# Tuning a minibinder against a carboxymuconolactone decarboxylase family protein

The target, a carboxymuconolactone decarboxylase family protein from Pseudomonadota: MAHAPGALSTYLHGMDWFRKESGFTPAEQEVVLLVISRINDCHYCVAAHSMIAEKVSKVPPQALQAIREGTAIDDPKLRALADFVKEMVESRGNPSQASLQSFTGAGYSEPQALQVVLAIAIKTLSNYTNHLFDTPMELAFASYALPAVTK

The starting design, a 66-residue minibinder: VTKKQKREAIELYKDHLNSFAEQYEGQDDPDDDEYFSTFYRRGKKAIEEAENDDEFLRARIKFFFI

Modelled complex:
């Protein structure tokens, strides 16, 4: 029995392609994934990607804290990336021309904008799945959990 | 859940973590990295211990959909 093999296979292939072929640095990749997960309010994914961002991808500490708190990133290039990702999620793929121009003006390409679309698709799979199944916090990520919100 | 299904999931999980670690650090074995090896061991244990289809699904969700 292979329950949801399409969702799992799609997630794993999509994530593998994104990490290997997006043209984003490892730190930029985690910024994209974290921003999506924070907007989708997936505490499990935020904790997991916070650990990866700090320990593996070396996202600047200020940027990591800003994404987790919903505040502005100091680094202007990472801020342009995060702002574009946020607008893509919130506009449901219909960003303003000014937002797209800020993204490309920061040195990102139109193919990388498409990679942001890929990231949104794969994080929707993980964010929604972890919400739907109320995934319990993994010990490896527990110290990166966002402060408790009464539910 | 069959023994064969569990072995296949564990192999896929290991391949996923190795690919992920290679991308970020290049040559490091996930088994040598405390956070990857701990995460791998916990995921493997959860898959092995699943007693029914629901537990098997939930183990894969927790450890693949990150």
């Amino acid at each position: 029995m292979a329950h949801a093999p399409g969702a799992l296979s799609t997630y794993l292939h999509g994530m593998d392609w994104f990490r290997k072929e997006s043209g984003f640095t490892p730190a930029e990749q985690e910024v994209v994934l974290l921003v999506i997960s924070r907007i989708n309010d997936c505490h499990y994914c935020v904790a997991a990607h916070s650990m990866i961002a700090e320990k593996v991808s070396k996202v600047p500490p200020q940027a990591l804290q800003a994404i987790r708190e919903g505040t502005a990133i100091d680094d202007p290039k990472l801020r342009a990336l995060a702002d574009f990702v946020k607008e893509m999620v919130e506009s449901r793929g219909n960003p303003s021309q000014a937002s797209l121009q800020s993204f490309t003006g920061a040195g990102y390409s139109e193919p990388q904008a498409l990679q942001v679309v890929l990231a949104i698709a794969i994080k929707t799979l993980s964010n929604y799945t972890n919400h739907l199944f109320d995934t319990p916090m993994e010990l490896a990520f527990a110290s990166y959990a966002l402060p408790a919100v009464t539910k | 859940v069959t023994k064969k299904q569990k072995r296949e999931a564990i192999e896929l999980y290991k391949d996923h973590l190795n690919s992920f670690a290679e991308q970020y650090e290049g040559q490091d074995d996930p088994d040598d990295d405390e956070y990857f090896s701990t995460f791998y061991r916990r995921g493997k244990k959860a898959i092995e211990e699943a007693e029914n289809d629901d537990e098997f699904l939930r183990a894969r969700i927790k450890f693949f959909f990150i």

The site is mostly helical. Binder helix 1 lies along target L12, D16 and R19, while helix 2 runs from target K55 and V56 to E138 and F141. Helix 3 meets target F133 and E138, and the binder's tail tucks in among target Y11, K123 and N130.

All structures and outcomes here are computed, and none has been confirmed by experiment. Each design makes one change to the template, the best design so far.

## 1. D53S

Binder D53, early in helix 3, rests against target M1. When serine replaces it, the predicted complex is much weaker. The binder no longer settles into a reliable pose, a larger effect than that small contact explains. D53 stays.

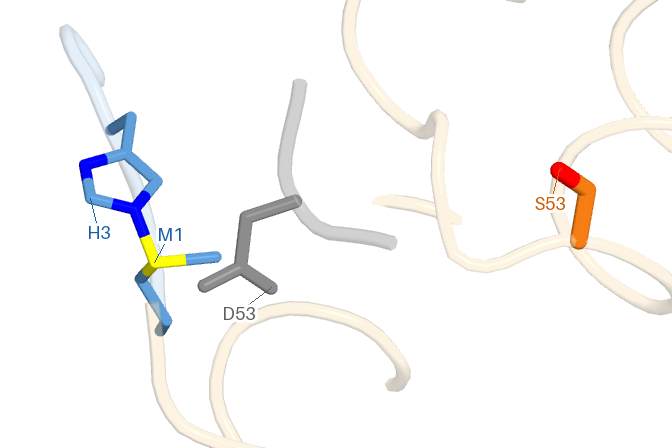
D53S laid onto the template's pose, with the old side chain gray, the new one orange, and target M1 and H3 blue. Throughout, dashed lines are the polar contacts of just the one model drawn; the text follows the consensus of the predictions, so the two can differ.

## 2. K62R

In helix 3, binder K62 touches target Y44 and T135 and forms a salt bridge with E138. With arginine, predicted engagement is comparable to the template's.

Arginine keeps the salt bridge and a backbone hydrogen bond to target Y44, and adds a bond to the backbone of M137. Some helix 1 contacts slip away, so gains and losses may cancel. The template keeps K62.

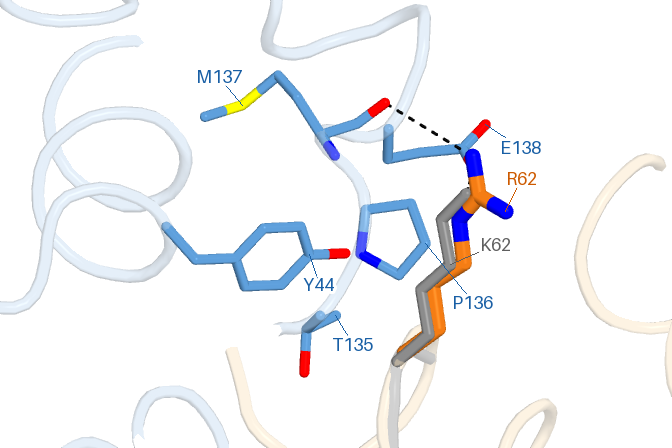
K62R beside target Y44, T135, P136, M137 and E138.

## 3. D53N

Binder D53, next to target M1, now becomes asparagine, similar in shape but uncharged. Judged against the template, this confers greatly diminished predicted binding, and the binder's placement is uncertain. Serine and asparagine both remove a negative charge, so that charge may be what matters, perhaps by steadying the start of helix 3.

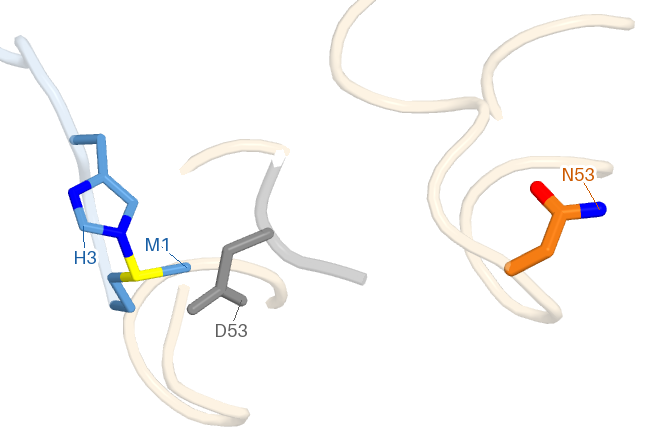
D53N laid onto the template's pose, near target M1 and H3.

## 4. R60P

Binder R60, in helix 3, only brushes target H3 and L8. In the proline variant, the modelled interaction is weakened, and no dependable pose emerges. Proline lacks the backbone NH a helix needs, so it probably distorts the stretch that positions the binder's tail. R60 stays.

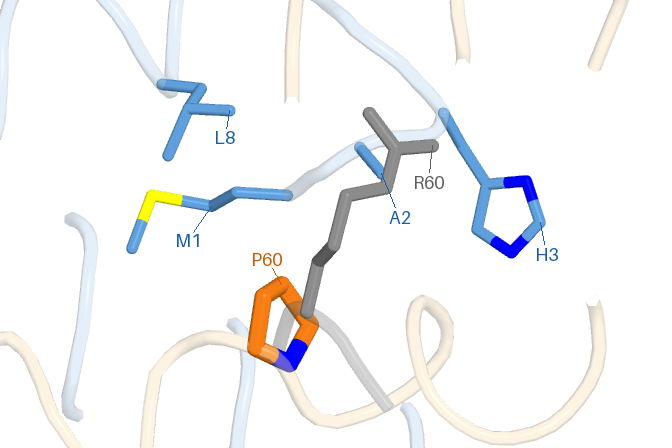
R60P near target M1, A2, H3 and L8.

## 5. F39M

Binder F39, in helix 2, lies against target E138 and F141. With methionine, the modelled complex seems much more tightly bound.

M39 keeps only the F141 contact. Elsewhere, binder H16 gains a hydrogen bond to target D16, binder D29 a salt bridge to target K58, and binder D31 a contact with target K55, although binder Q23 lets go of target R19. A slimmer, flexible side chain may let the whole binder seat better. This design becomes the template.

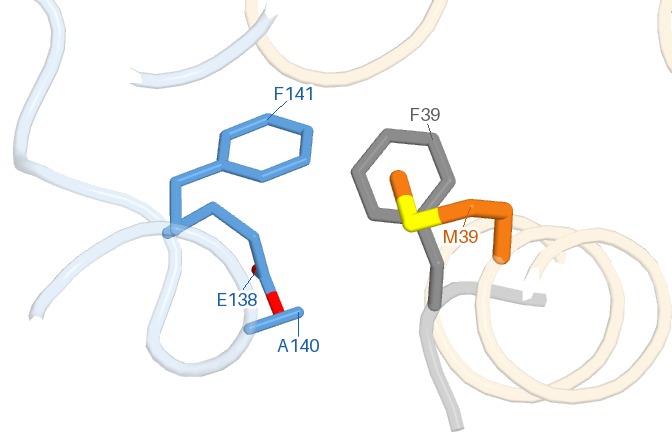
F39M beside target E138, A140 and F141.

## 6. Y35K

Binder Y35, in helix 2, covers target M51, I52 and V56. When lysine is introduced, the predicted complex is far weaker.

K35 touches target M51 and K55 but leaves I52 and V56, and binder H16 loses its new hydrogen bond. Lysine likely covers this hydrophobic patch poorly while bringing two positive charges together. Y35 stays.

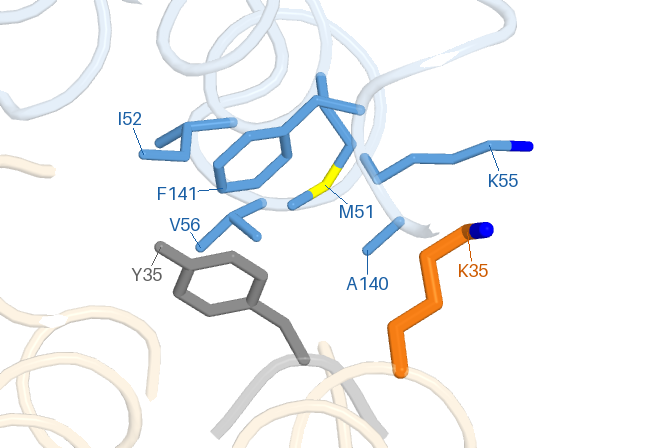
Y35K with target M51, I52, K55, V56, A140 and F141.

## 7. F20E

In helix 1, binder F20 leans on target R19. Glutamate here leaves predicted engagement about level with the template's. E20 still lies against that arginine and adds a salt bridge to it, which may make up for the missing ring. The template keeps F20.

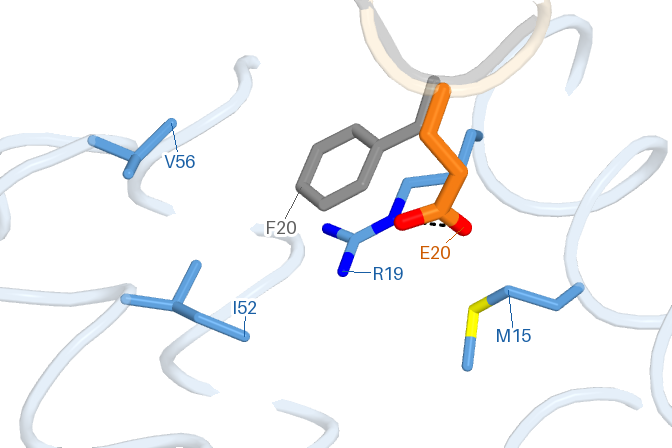
F20E with target M15, R19, I52 and V56.

## 8. F63K

Binder F63, late in helix 3, presses against target E138. Compared with the template, lysine confers sharply reduced predicted binding, with no trustworthy pose. Having an opposite charge nearby is evidently not enough. The ring may supply hydrophobic packing that holds this end of the binder in shape.

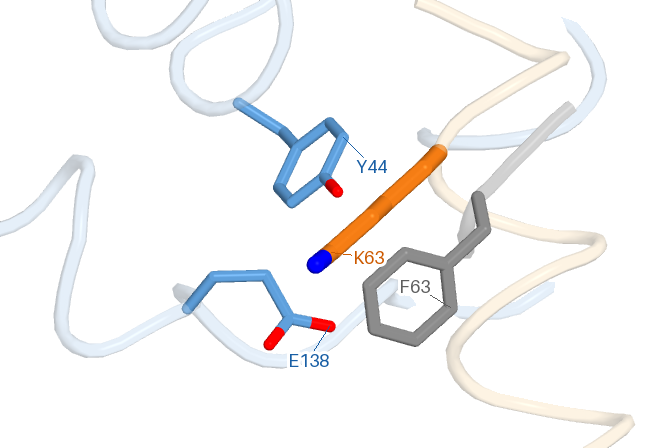
F63K near target Y44 and E138.

## 9. E8M

Binder E8, in helix 1, grazes target M1 and H3. In the methionine variant, the computed interaction is preserved. M8 makes no lasting contact with the target, which suggests the position is too peripheral to matter much. The change is not kept.

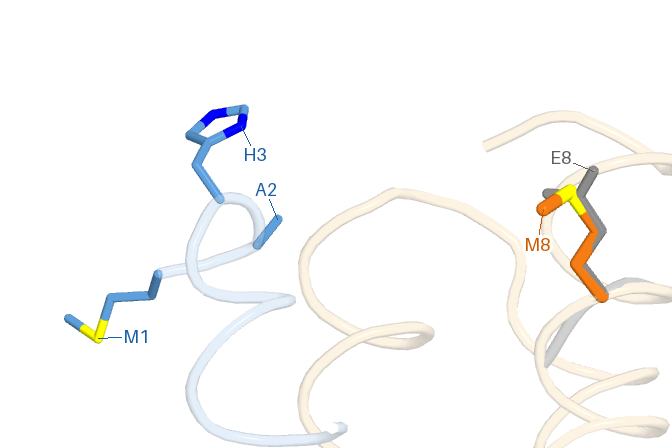
E8M near target M1, A2 and H3.

## 10. F63G

This change removes the side chain of binder F63, and with it the ring beside target E138. With glycine, the modelled complex seems more loosely bound.

G63 has no stable target contact, although binder K62 and I66 pick up packing against target Y44 and A48, respectively. Like the lysine design, this points to a need for the ring, and the smaller penalty hints that a misplaced charge costs more than a gap. F63 stays.

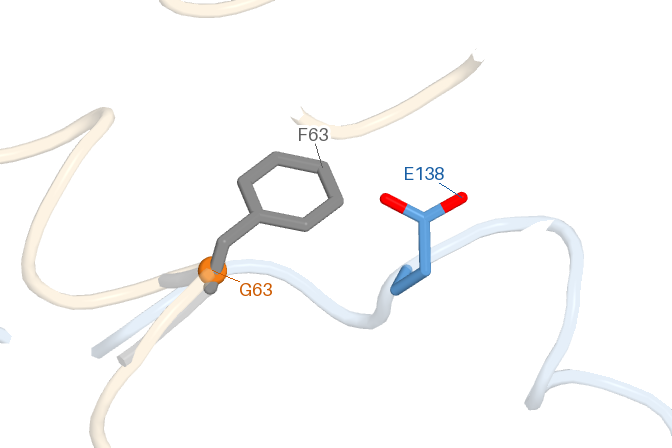
F63G beside target E138.

## 11. D32V

Binder D32, early in helix 2, sits against target V56. When valine takes its place, the predicted complex is tighter. The partner is still V56, so the gain probably comes from better-matched chemistry: a nonpolar side chain now meets a nonpolar surface, with no carboxylate to pull away from water. V32 joins M39 in the template.

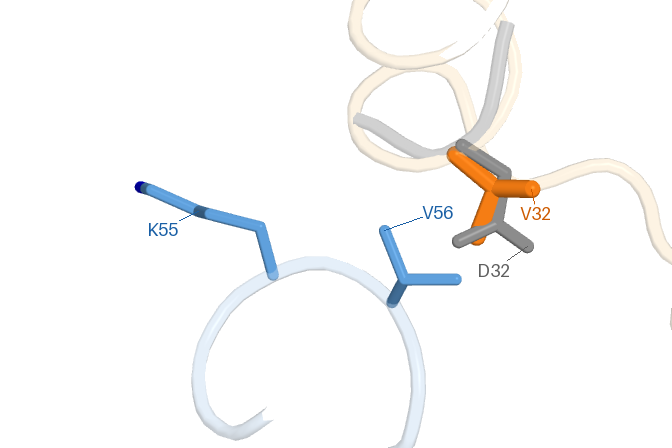
D32V beside target K55 and V56.

## 12. I66L

The binder's last residue, I66, touches target F141, and its backbone hydrogen-bonds to target Y11 and K123. Leucine has little effect on predicted engagement.

L66 keeps F141 and K123, adds target A48, and trades the Y11 bond for one to target H49. The two isomers appear to fill this space about equally well, and I66 stays.

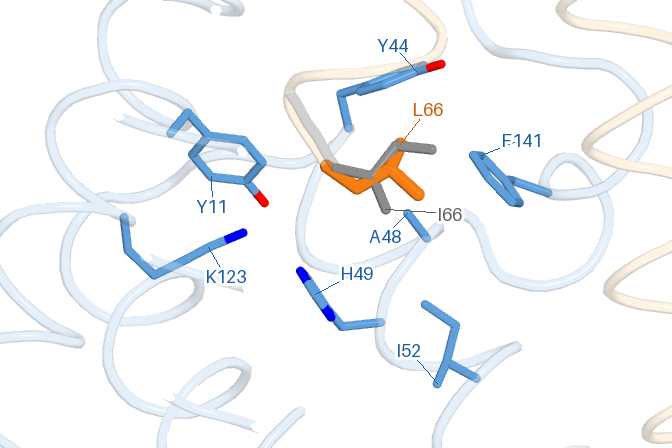
I66L among target Y11, Y44, A48, H49, I52, K123 and F141.

## 13. V32Y

Binder V32, against target V56, now becomes tyrosine. Judged against the template, this confers diminished predicted binding.

Y32 still reaches V56, but hydrogen bonds vanish between binder Y24 and target S57, and between binder R60 and the backbone of target H3. The bulky ring may nudge the binder out of position. V32 stays.

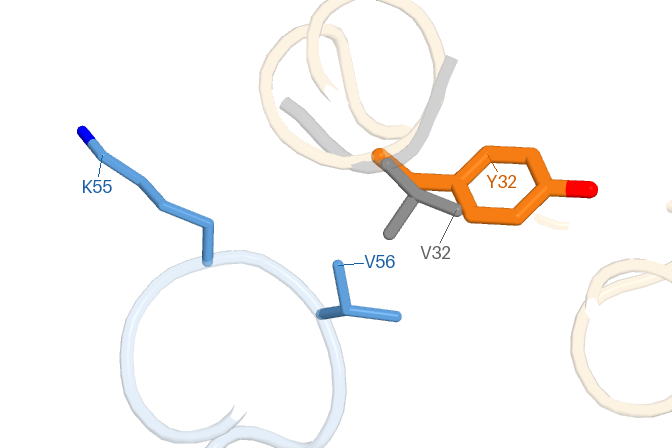
V32Y beside target K55 and V56.

## 14. Q5R

Binder Q5, in helix 1, touches target A2 and H3. In the arginine variant, the predicted interaction is essentially unchanged. R5 finds no regular partner, so these contacts with the target's N-terminus probably contribute little. The template keeps Q5.

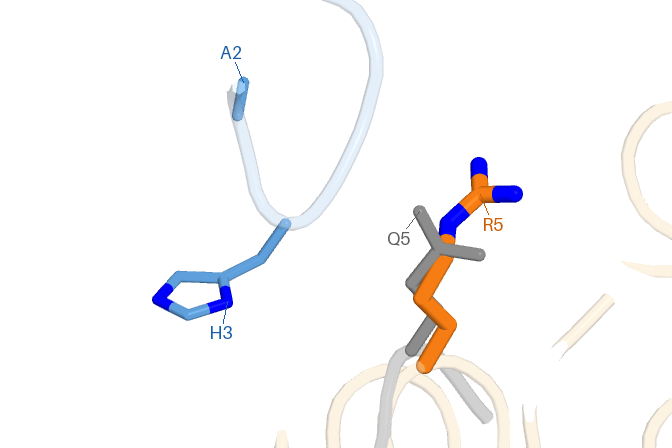
Q5R near target A2 and H3.

## 15. H16W

Binder H16, in helix 1, contacts target L12, M15 and D16, hydrogen-bonding to the last. With tryptophan, the modelled complex seems just as tightly bound.

The larger ring also reaches target Y11 but gives up the hydrogen bond, while binder S19 gains bonds to target D16 and K20. It looks like an even trade, and H16 stays.

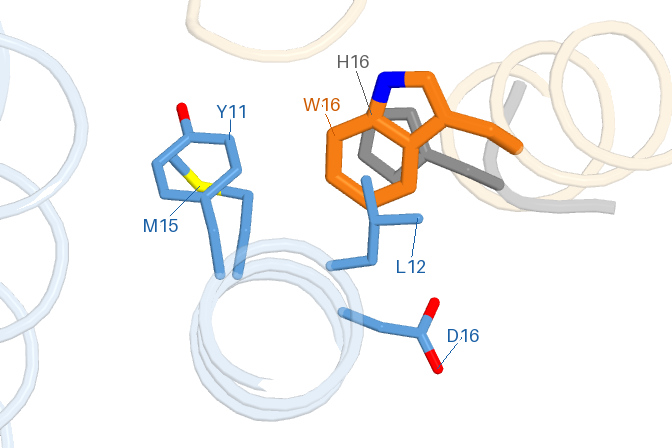
H16W with target Y11, L12, M15 and D16.

## 16. D31Q

Binder D31, at the start of helix 2, rests on target K55. When glutamine is introduced, predicted binding is about the same. Q31 keeps that contact and adds a hydrogen bond to target K58, suggesting that a neutral polar group serves as well as an acid here. The template keeps D31.

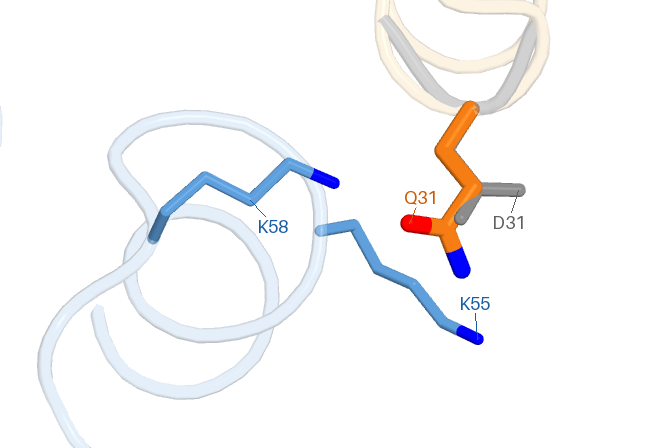
D31Q beside target K55 and K58.

## What this target wants

The best design carries F39M and D32V. It has a confidently modelled interface and is predicted to bind far better than the start.

Its sequence: VTKKQKREAIELYKDHLNSFAEQYEGQDDPDVDEYFSTMYRRGKKAIEEAENDDEFLRARIKFFFI

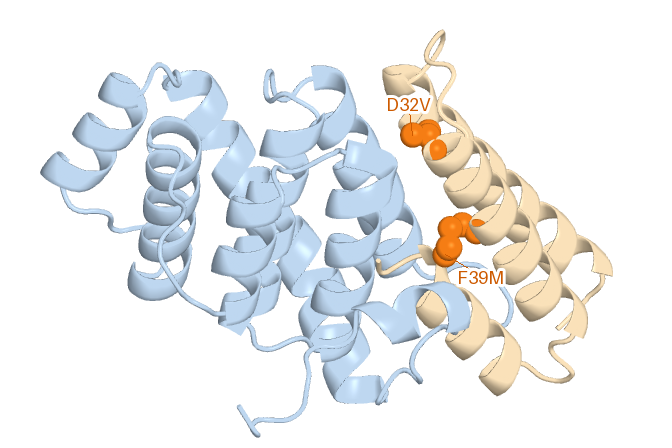
The whole final complex, with the target pale blue, the binder pale orange, and the changed side chains M39 and V32 as orange spheres.

The predictions favor well-sized hydrophobic side chains along binder helix 2: methionine at 39 against target F141, tyrosine at 35 over target M51, I52 and V56, and compact valine at 32 against V56. They disfavor lysine at 35, and both an acid and a bulky ring at 32.

In helix 3, they favor keeping the aspartate at 53 and the aromatic ring at 63, and avoiding proline at 60. Either lysine or arginine at 62 can pair with target E138. In the tail, isoleucine or leucine suits position 66, whose backbone bonds to target K123. Binder F65 also packs extensively, although no design tests it.

The changes tried at binder positions 5, 8, 16, 20 and 31 make little predicted difference, even when they add a salt bridge or hydrogen bond. The predicted gains come from fitting helix 2 to the target's nonpolar surface.